# An antibody Fv against a Xenorhabdus phosphopantetheine-binding protein

A largely helical surface that mixes leucine and alanine with charged and amide side chains poses a double problem: a binder must cover the nonpolar groups without stranding the polar ones. The target here was a phosphopantetheine-binding protein from Xenorhabdus, possibly a single domain of it.

Target sequence: QETSFARESYVAPEGEVEEQMAALWSALLGIGQVGRHDDFFALGGHSLRAIRLINLVQQHFAVHIELSRLFRHSTLTDFSRQVLLAVLTNEFNSDELNELVSTRGENYE

Starting Fv: VH: QVQLQETGGGLVQPGASMKLSCKASGFSITNSSIYWVRQRPGQGLEWVAWINANNGNTDYNDKVKGRATITRDTSSNTAYLQMSSLTSEDTAVYYCARKRSGLEYWGQGTTVTVSS VL: DIVLTQTPLTLPVSPGQRATISCRASQSDDDDGDGLLQWYQQKPGQPPKLLVYWASRLESGVPARFSGSGSGTDFTLTIHPVEPEDFATYFCQQDYDNVLTFGGGTKLEIK

Predicted starting complex, target first:
């Protein structure tokens, strides 16, 4: 547990995408708490872990997202925004995906 | 609703080949990671193969490399597992599953029995 | 290559008690910071059912009496209180890239 880190910089994740992303970063990096302003690479993310993160994000959110988005938007909140944008620019909007999923029984992403 | 249905199991002779199908409904496999996982009688779970159905990338358990091929047909929304040179050690229930964070969706399995 | 060792192999408990199942990942060349450990429940004749993903997050629809914890190489699934429907076999599973490794299973039995 990193009790010596600057505690005043912690701000909790906001919204479901950030909360899910924080849980994923925590699991992937082996750390207990990820704030919305924490930087993936400052938390011990290296290039291999970044590639793994992108693969996991694509699986979990059912999106395609380039690795470069993480390098350029490396805080939890900034990267989560990139993921949300990818979800919204997918070929289906939530209503179209929800209609398709209701005949097949999947959540919309 | 999301469903996966395996077919193609049955009794096969040693040295033969099999081709299993995993038909998906309720989602498109094109954005999915599809896994084959098997379970030998009275034993635990063993990963067999993976395919990224979007780009066709694959990987295999070392125990089946060289004799297993996982493929997909996006037009039929179906993934396939073909294995050759079957032995009694390949006798198992074969599941296909879709991974998001873990394996949230599993088929009911198809049983392959390799008789001696 | 990762090996997941589950303990105990068999866990007799009475309904209402706490069950604790452990999963330990072996060291290979990895740094072990993954935490991408899942837990599944399997009843005879059924496919496995995902309970916990990423070490500690409950899958939708899983009762709150299930909880996962751990990081690095040591992970725990806790069931409290144990209900009659919880008697089953439990598997941990870790993914590294696209490779899945499963533990050998822990059978939760009525005492």
């Amino acid at each position: 547990q990193e009790t010596s880190f600057a505690r005043e910089s912690y701000v909790a994740p906001e919204g479901e995408v950030e909360e899910q992303m924080a849980a994923l970063w925590s699991a992937l990096l082996g750390i207990g708490q990820v704030g919305r302003h924490d930087d993936f690479f400052a938390l011990g993310g290296h290039s291999l872990r970044a590639i793994r993160l992108i693969n996991l994000v694509q699986q979990h959110f059912a999106v395609h997202i380039e690795l470069s988005r993480l390098f350029r938007h490396s805080t939890l909140t900034d990267f989560s925004r990139q993921v949300l944008l990818a979800v919204l620019t997918n070929e289906f909007n939530s209503d179209e995906l929800n209609e398709l999923v209701s005949t097949r029984g999947e959540n919309y992403e | 609703q999301v469903q996966l249905q395996e077919t193609g199991g049955g009794l096969v002779q040693p040295g033969a080949s099999m081709k299993l199908s995993c038909k998906a409904s309720g989602f498109s496999i094109t954005n999915s990671s599809i896994y084959w996982v098997r379970q030998r009688p009275g034993q635990g779970l063993e990963w067999v193969a993976w395919i990224n159905a979007n780009n066709g990338n694959t990987d295999y358990n070392d125990k089946v490399k060289g004799r297993a091929t996982i493929t997909r047909d996006t037009s039929s929304n179906t993934a396939y597992l073909q294995m050759s040179s079957l032995t009694s050690e390949d006798t198992a229930v074969y599941y296909c599953a879709r991974k998001r964070s873990g394996l949230e969706y599993w088929g009911q399995g198809t049983t392959v029995t390799v008789s001696s | 290559d990762i090996v997941l060792t589950q303990t105990p192999l068999t866990l007799p408990v009475s309904p209402g008690q706490r069950a604790t199942i452990s999963c330990r990942a072996s060291q290979s060349d990895d740094d072990d910071g993954d935490g991408l450990l899942q837990w599944y429940q399997q009843k005879p004749g059924q496919p496995p059912k995902l309970l916990v993903y990423w070490a500690s997050r409950l899958e939708s629809g899983v009762p709150a009496r299930f909880s996962g914890s751990g990081s690095g190489t040591d992970f725990t699934l806790t069931i409290h209180p144990v209900e009659p429907e919880d008697f089953a076999t439990y598997f941990c599973q870790q993914d590294y890239d696209n490779v899945l490794t499963f533990g050998g299973g822990t059978k939760l039995e009525i005492k």

All structures and binding outcomes were computed, and none was tested experimentally. Residues are numbered sequentially along each chain. Each candidate was made from, and compared with, the best design so far, called the incumbent.

## The light-chain loops over the helices

The first candidate combined heavy-chain R98Y with light-chain L36S and was predicted to bind far more weakly. Light-chain Leu36 had rested against target Leu56, whereas heavy-chain Arg98 had no consistent contact. No reliable complex emerged. Losing nonpolar contact was a plausible cause, although neither change was isolated.

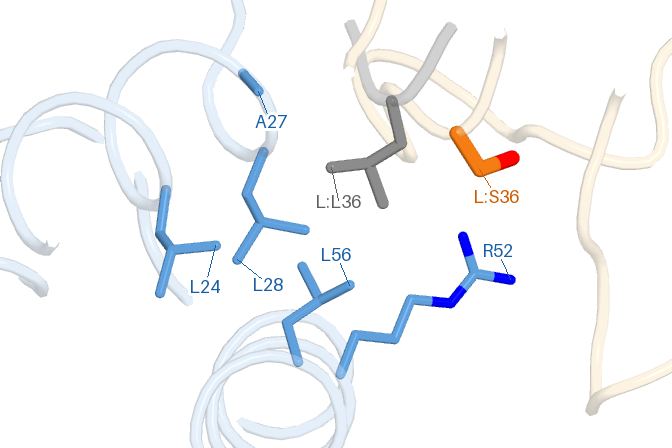
Light-chain L36S near target Leu28 and Leu56, with the old side chain gray, the new one orange and target residues blue. Only one of the repeated predictions is pictured each time, with dashes for its possible hydrogen bonds; the description keeps to bonds found in a majority of the models.

By the model's reckoning, light-chain G35A, L36W and D95S together made a much weaker binder. Besides the leucine contact, the incumbent had hydrogen bonds from the Gly35 backbone to that of target Ala27, and from the Asp95 backbone to target Arg52. The candidate could not be placed confidently, so crowding by tryptophan remained only one possibility.

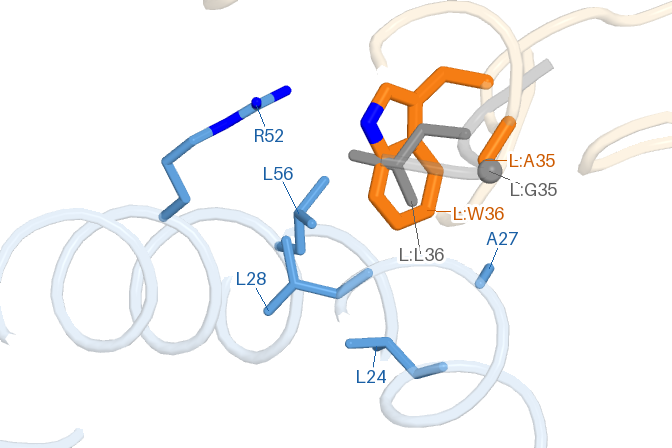
Light-chain L36W and G35A near target Ala27, Leu28 and Leu56.

With light-chain G35Y, R57W and D95H, predicted affinity fell sharply. These changes put bulky rings at both of those hydrogen-bonding positions and in place of Arg57, which had lain against target Ala23. No dependable pose showed which was responsible.

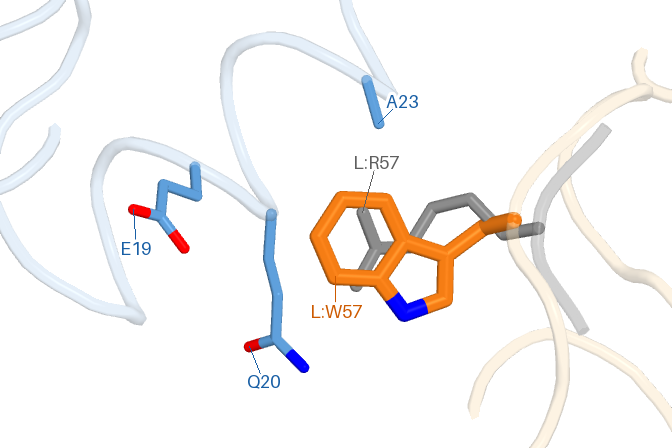
Light-chain R57W near target Glu19, Gln20 and Ala23.

Light-chain L36Q alone was likely to be highly detrimental to binding, and it yielded no credible complex. Glutamine is close to leucine in size but ends in a polar amide, which suggested that the contact with target Leu56 needed a nonpolar partner.

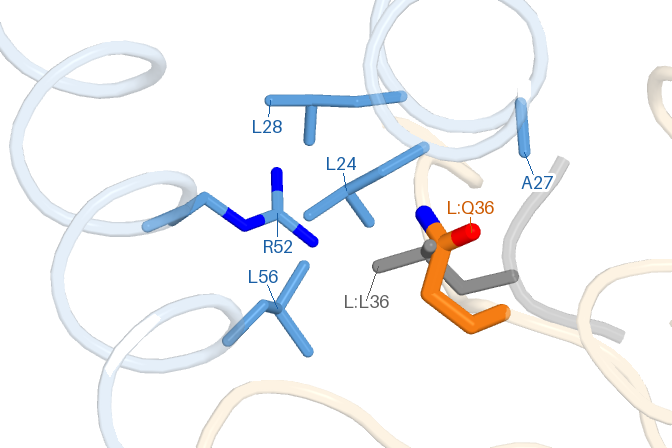
Light-chain L36Q near target Leu24, Leu28 and Leu56.

Heavy-chain G26N with light-chain W54Y produced far weaker predicted binding. Heavy-chain Gly26 had no regular contact, but light-chain Trp54 had spanned target Ala23, Leu24 and His60. A smaller ring might have covered that patch poorly, although the paired changes and uncertain pose left this unproven.

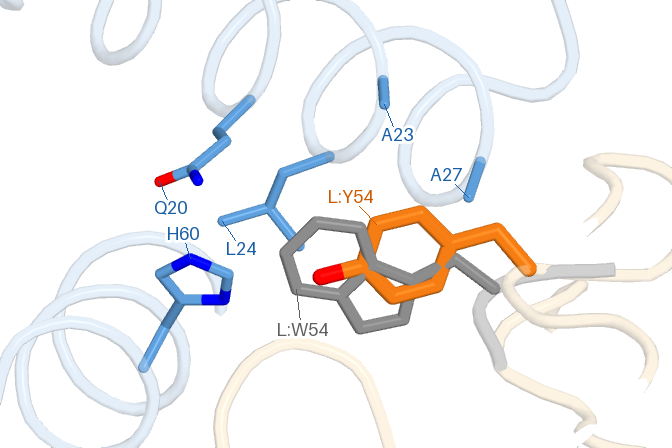
Light-chain W54Y near target Ala23, Leu24 and His60.

The model judged light-chain W54H a much weaker binder and found no convincing pose. This single change implicated position 54 directly. Like tyrosine, histidine offers less nonpolar surface than tryptophan, so the patch probably favored the broad indole ring.

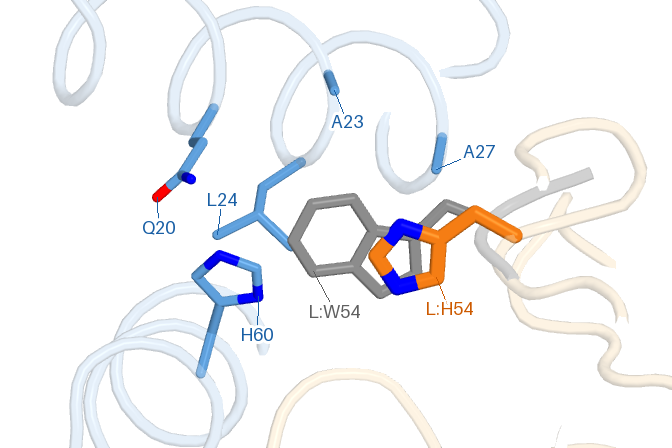
Light-chain W54H near target Ala23, Leu24 and His60.

## The polar rim at Arg52 and Gln59

For heavy-chain F27M and Y35T with light-chain Y96D, computed affinity stayed about level. Heavy-chain position 27 made no lasting contact in either form, Thr35 lost tyrosine's marginal contact with target Gln59, and light-chain Asp96 gave up the packing against target Arg52. As the pose shifted, heavy-chain Ser33 left Gln59, while light-chain Tyr53 reached target His60 and light-chain Arg57 moved from target Ala23 to Gln20. Gains and losses may have cancelled, and the incumbent was retained.

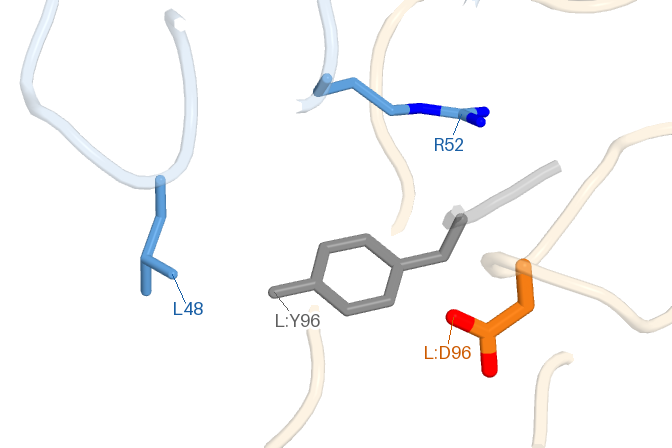
Light-chain Y96D near target Leu48 and Arg52.

Heavy-chain K99I was likely neutral for binding and was not kept. Lysine had hydrogen-bonded to target Gln59, whereas isoleucine packed against it. The pose shifted, again separating heavy-chain Ser33 from Gln59 and bringing light-chain Arg57 to target Gln20. The lysine's hydrogen bond thus appeared replaceable.

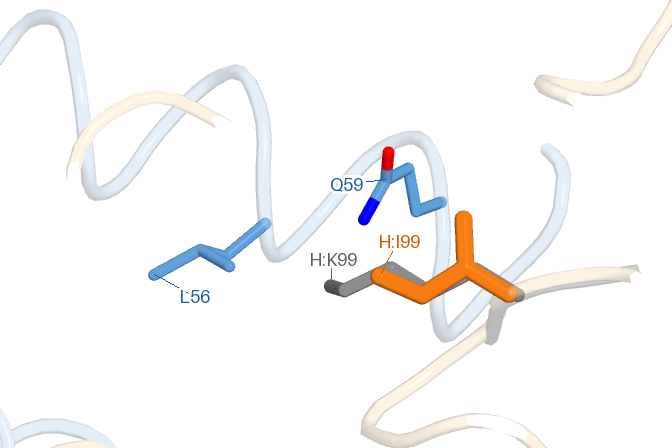
Heavy-chain K99I near target Leu56 and Gln59.

## CDR-L1 and the adjoining contacts

Light-chain L36Y produced much weaker modelled binding, with no trustworthy pose. Where leucine had met target Leu56, a rigid, hydroxyl-bearing ring was presumably too large or too polar.

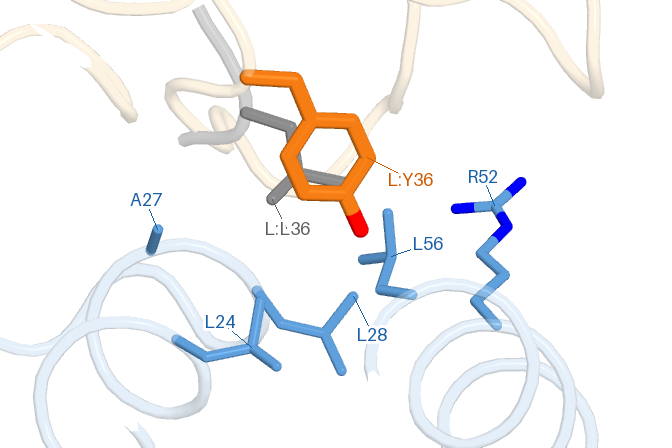
Light-chain L36Y near target Leu24, Leu28 and Leu56.

By the model's reckoning, light-chain D34G was a stronger binder, and it became the incumbent. Aspartate had formed a salt bridge with target Arg52, while glycine merely grazed target Ala27. However, the pose shifted: the light-chain Asp30 backbone hydrogen-bonded to target Arg49, and light-chain Asp31 settled against target His46 and Leu48. Removing one charge from this very acidic loop may have allowed a better fit that outweighed the salt bridge.

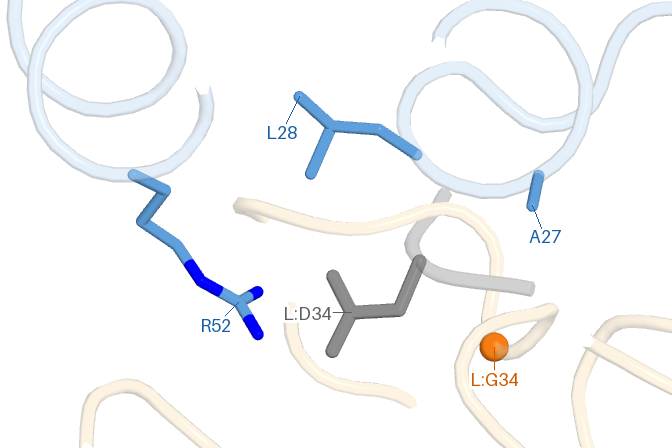
Light-chain D34G near target Ala27, Leu28 and Arg52.

With heavy-chain S33Y and R100A and light-chain N98D, predicted affinity rose, and all three were carried forward. Heavy-chain Tyr33 still packed against target Gln59 but hydrogen-bonded to target Asn55, whereas serine had bonded to Gln59. Light-chain Asp98 bonded to both amides, where asparagine had reached only Gln59. Heavy-chain Ala100 surrendered arginine's packing and hydrogen bond at target His60.

Elsewhere, light-chain Asp95 gained a salt bridge with target Arg52, and light-chain Tyr53 and Arg57 met target His60 and Gln20, respectively. Contacts with target Ala62 and His46 were lost. Fuller pairing of the amides may have helped, but no single change could be credited.

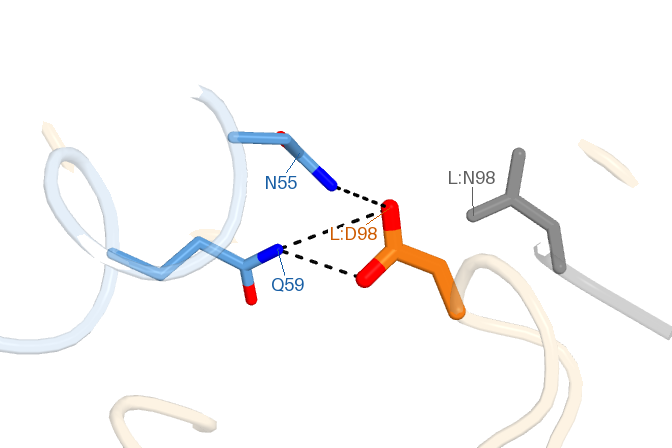
Light-chain N98D near target Asn55 and Gln59.

Heavy-chain T30E with light-chain D29Q and G33R was likely neutral, leaving the incumbent in place. The first two positions made no persistent contact before or after. Light-chain Arg33 only brushed target Arg52, where glycine had made a backbone hydrogen bond with target Leu28. Light-chain Gly35 also lost its bond to target Ala27, but light-chain Leu36 gained packing there, perhaps in compensation.

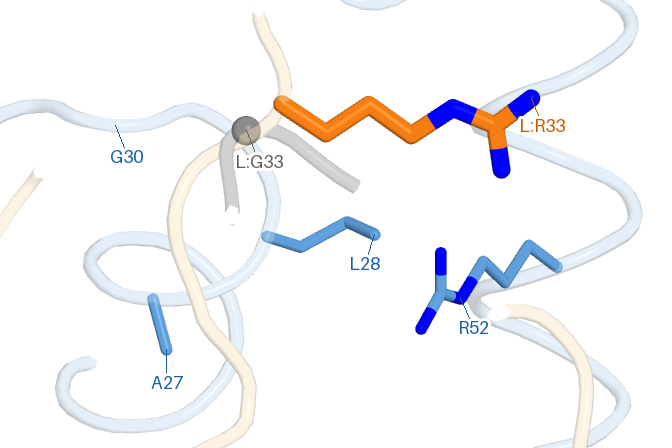
Light-chain G33R near target Ala27, Leu28 and Arg52.

Heavy-chain N31S and Y33D with light-chain Y96I produced far weaker predicted binding. Heavy-chain position 31 remained out of steady contact, and light-chain position 96 stayed marginal at target Arg52. Heavy-chain Asp33 hydrogen-bonded to target Gln59 but lost tyrosine's packing and its bond to target Asn55, which light-chain Asp98 also released. A second carboxylate beside these amides may have been unfavorable, although it was not tested alone.

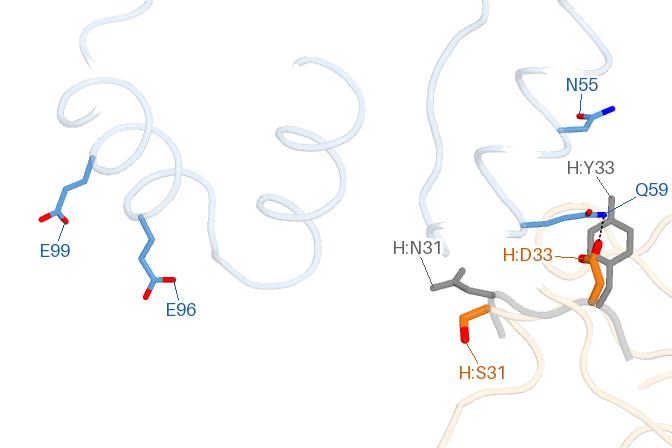
Heavy-chain Y33D and N31S with target Asn55, Gln59, Glu96 and Glu99.

The model rated heavy-chain K99H with light-chain L36F and D95Y a much weaker binder. The replaced residues had supplied, respectively, a hydrogen bond to target Gln59, packing against Leu56 and a salt bridge with Arg52. No reliable pose apportioned the loss, but it was consistent with aromatic rings fitting poorly at light-chain position 36.

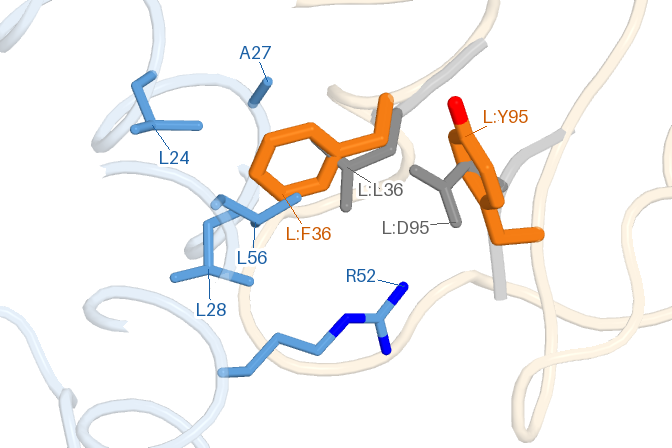
Light-chain L36F and D95Y, laid onto the earlier design's pose, near target Arg52 and Leu56.

For light-chain G34Y with L36I, computed affinity rose, giving a new incumbent. Glycine had by then no stable contact, whereas Tyr34 lay across target Leu28, Leu29 and Gly30 and hydrogen-bonded through its backbone to Leu28 and Arg52. Ile36 kept the contact with target Leu56 and added Ala27 and Leu28.

Light-chain Asp32, Trp54 and Ser71 gained contacts with target Arg52, Gln20 and Gly30, respectively. Hydrogen bonds from light-chain Gly33 and Gly35 and heavy-chain Tyr33 were lost. Broader nonpolar coverage probably outweighed them, although the two changes were not separated.

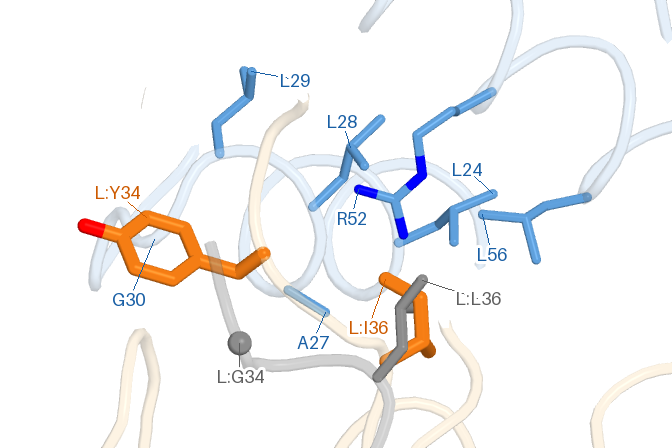
Light-chain L36I and G34Y near target Ala27, Leu28, Leu29, Gly30, Arg52 and Leu56.

Light-chain S56G was likely neutral for binding and was not adopted. Serine had only skimmed target Ala23, and glycine made no regular contact, so little appeared to depend on this side chain.

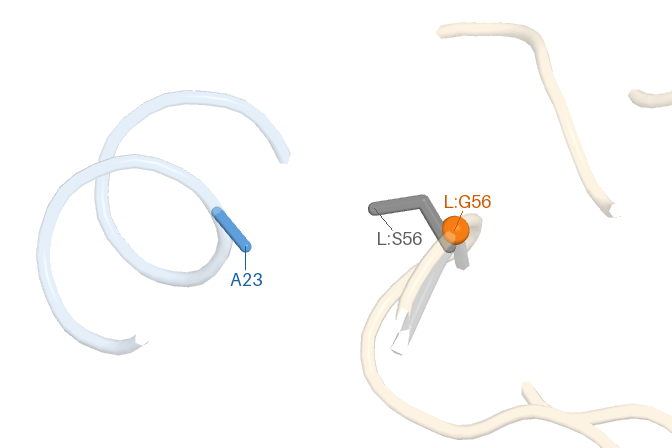
Light-chain S56G near target Ala23.

## The interface as a whole

The best design carried heavy-chain S33Y and R100A and light-chain D34Y, L36I and N98D. It was predicted to bind far better than the starting Fv, with a confidently modelled interface.

Final Fv: VH: QVQLQETGGGLVQPGASMKLSCKASGFSITNSYIYWVRQRPGQGLEWVAWINANNGNTDYNDKVKGRATITRDTSSNTAYLQMSSLTSEDTAVYYCARKASGLEYWGQGTTVTVSS VL: DIVLTQTPLTLPVSPGQRATISCRASQSDDDDGYGILQWYQQKPGQPPKLLVYWASRLESGVPARFSGSGSGTDFTLTIHPVEPEDFATYFCQQDYDDVLTFGGGTKLEIK

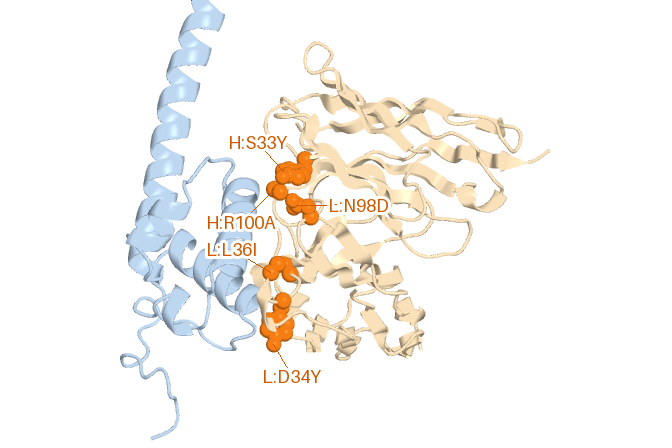
The final complex, with the target pale blue, the binder pale orange and side chains that differ from the start as orange spheres.

The predictions favored a nonpolar center supplied by the light chain. Position 36 needed a branched aliphatic side chain, leucine or isoleucine, against target Leu56; every candidate with a polar or aromatic residue there fared much worse. Position 54 favored tryptophan over target Leu24 and His60. At position 34, an uncharged residue was preferred to aspartate despite its salt bridge, and tyrosine extended coverage across target Leu28 to Gly30.

Around this center, the favored design supplied complementary polar partners. Light-chain Asp97 paired with target Arg52, light-chain Arg57 with target Glu16, and light-chain Asp98 with target Asn55 and Gln59. Heavy-chain Tyr33 and Lys99 also engaged Gln59, and heavy-chain Ser101 hydrogen-bonded to target His60. Several individual rim contacts proved exchangeable. The predictions argued chiefly against polar or aromatic residues at light-chain 36, smaller rings at light-chain 54 and, less certainly, an acid at heavy-chain 33.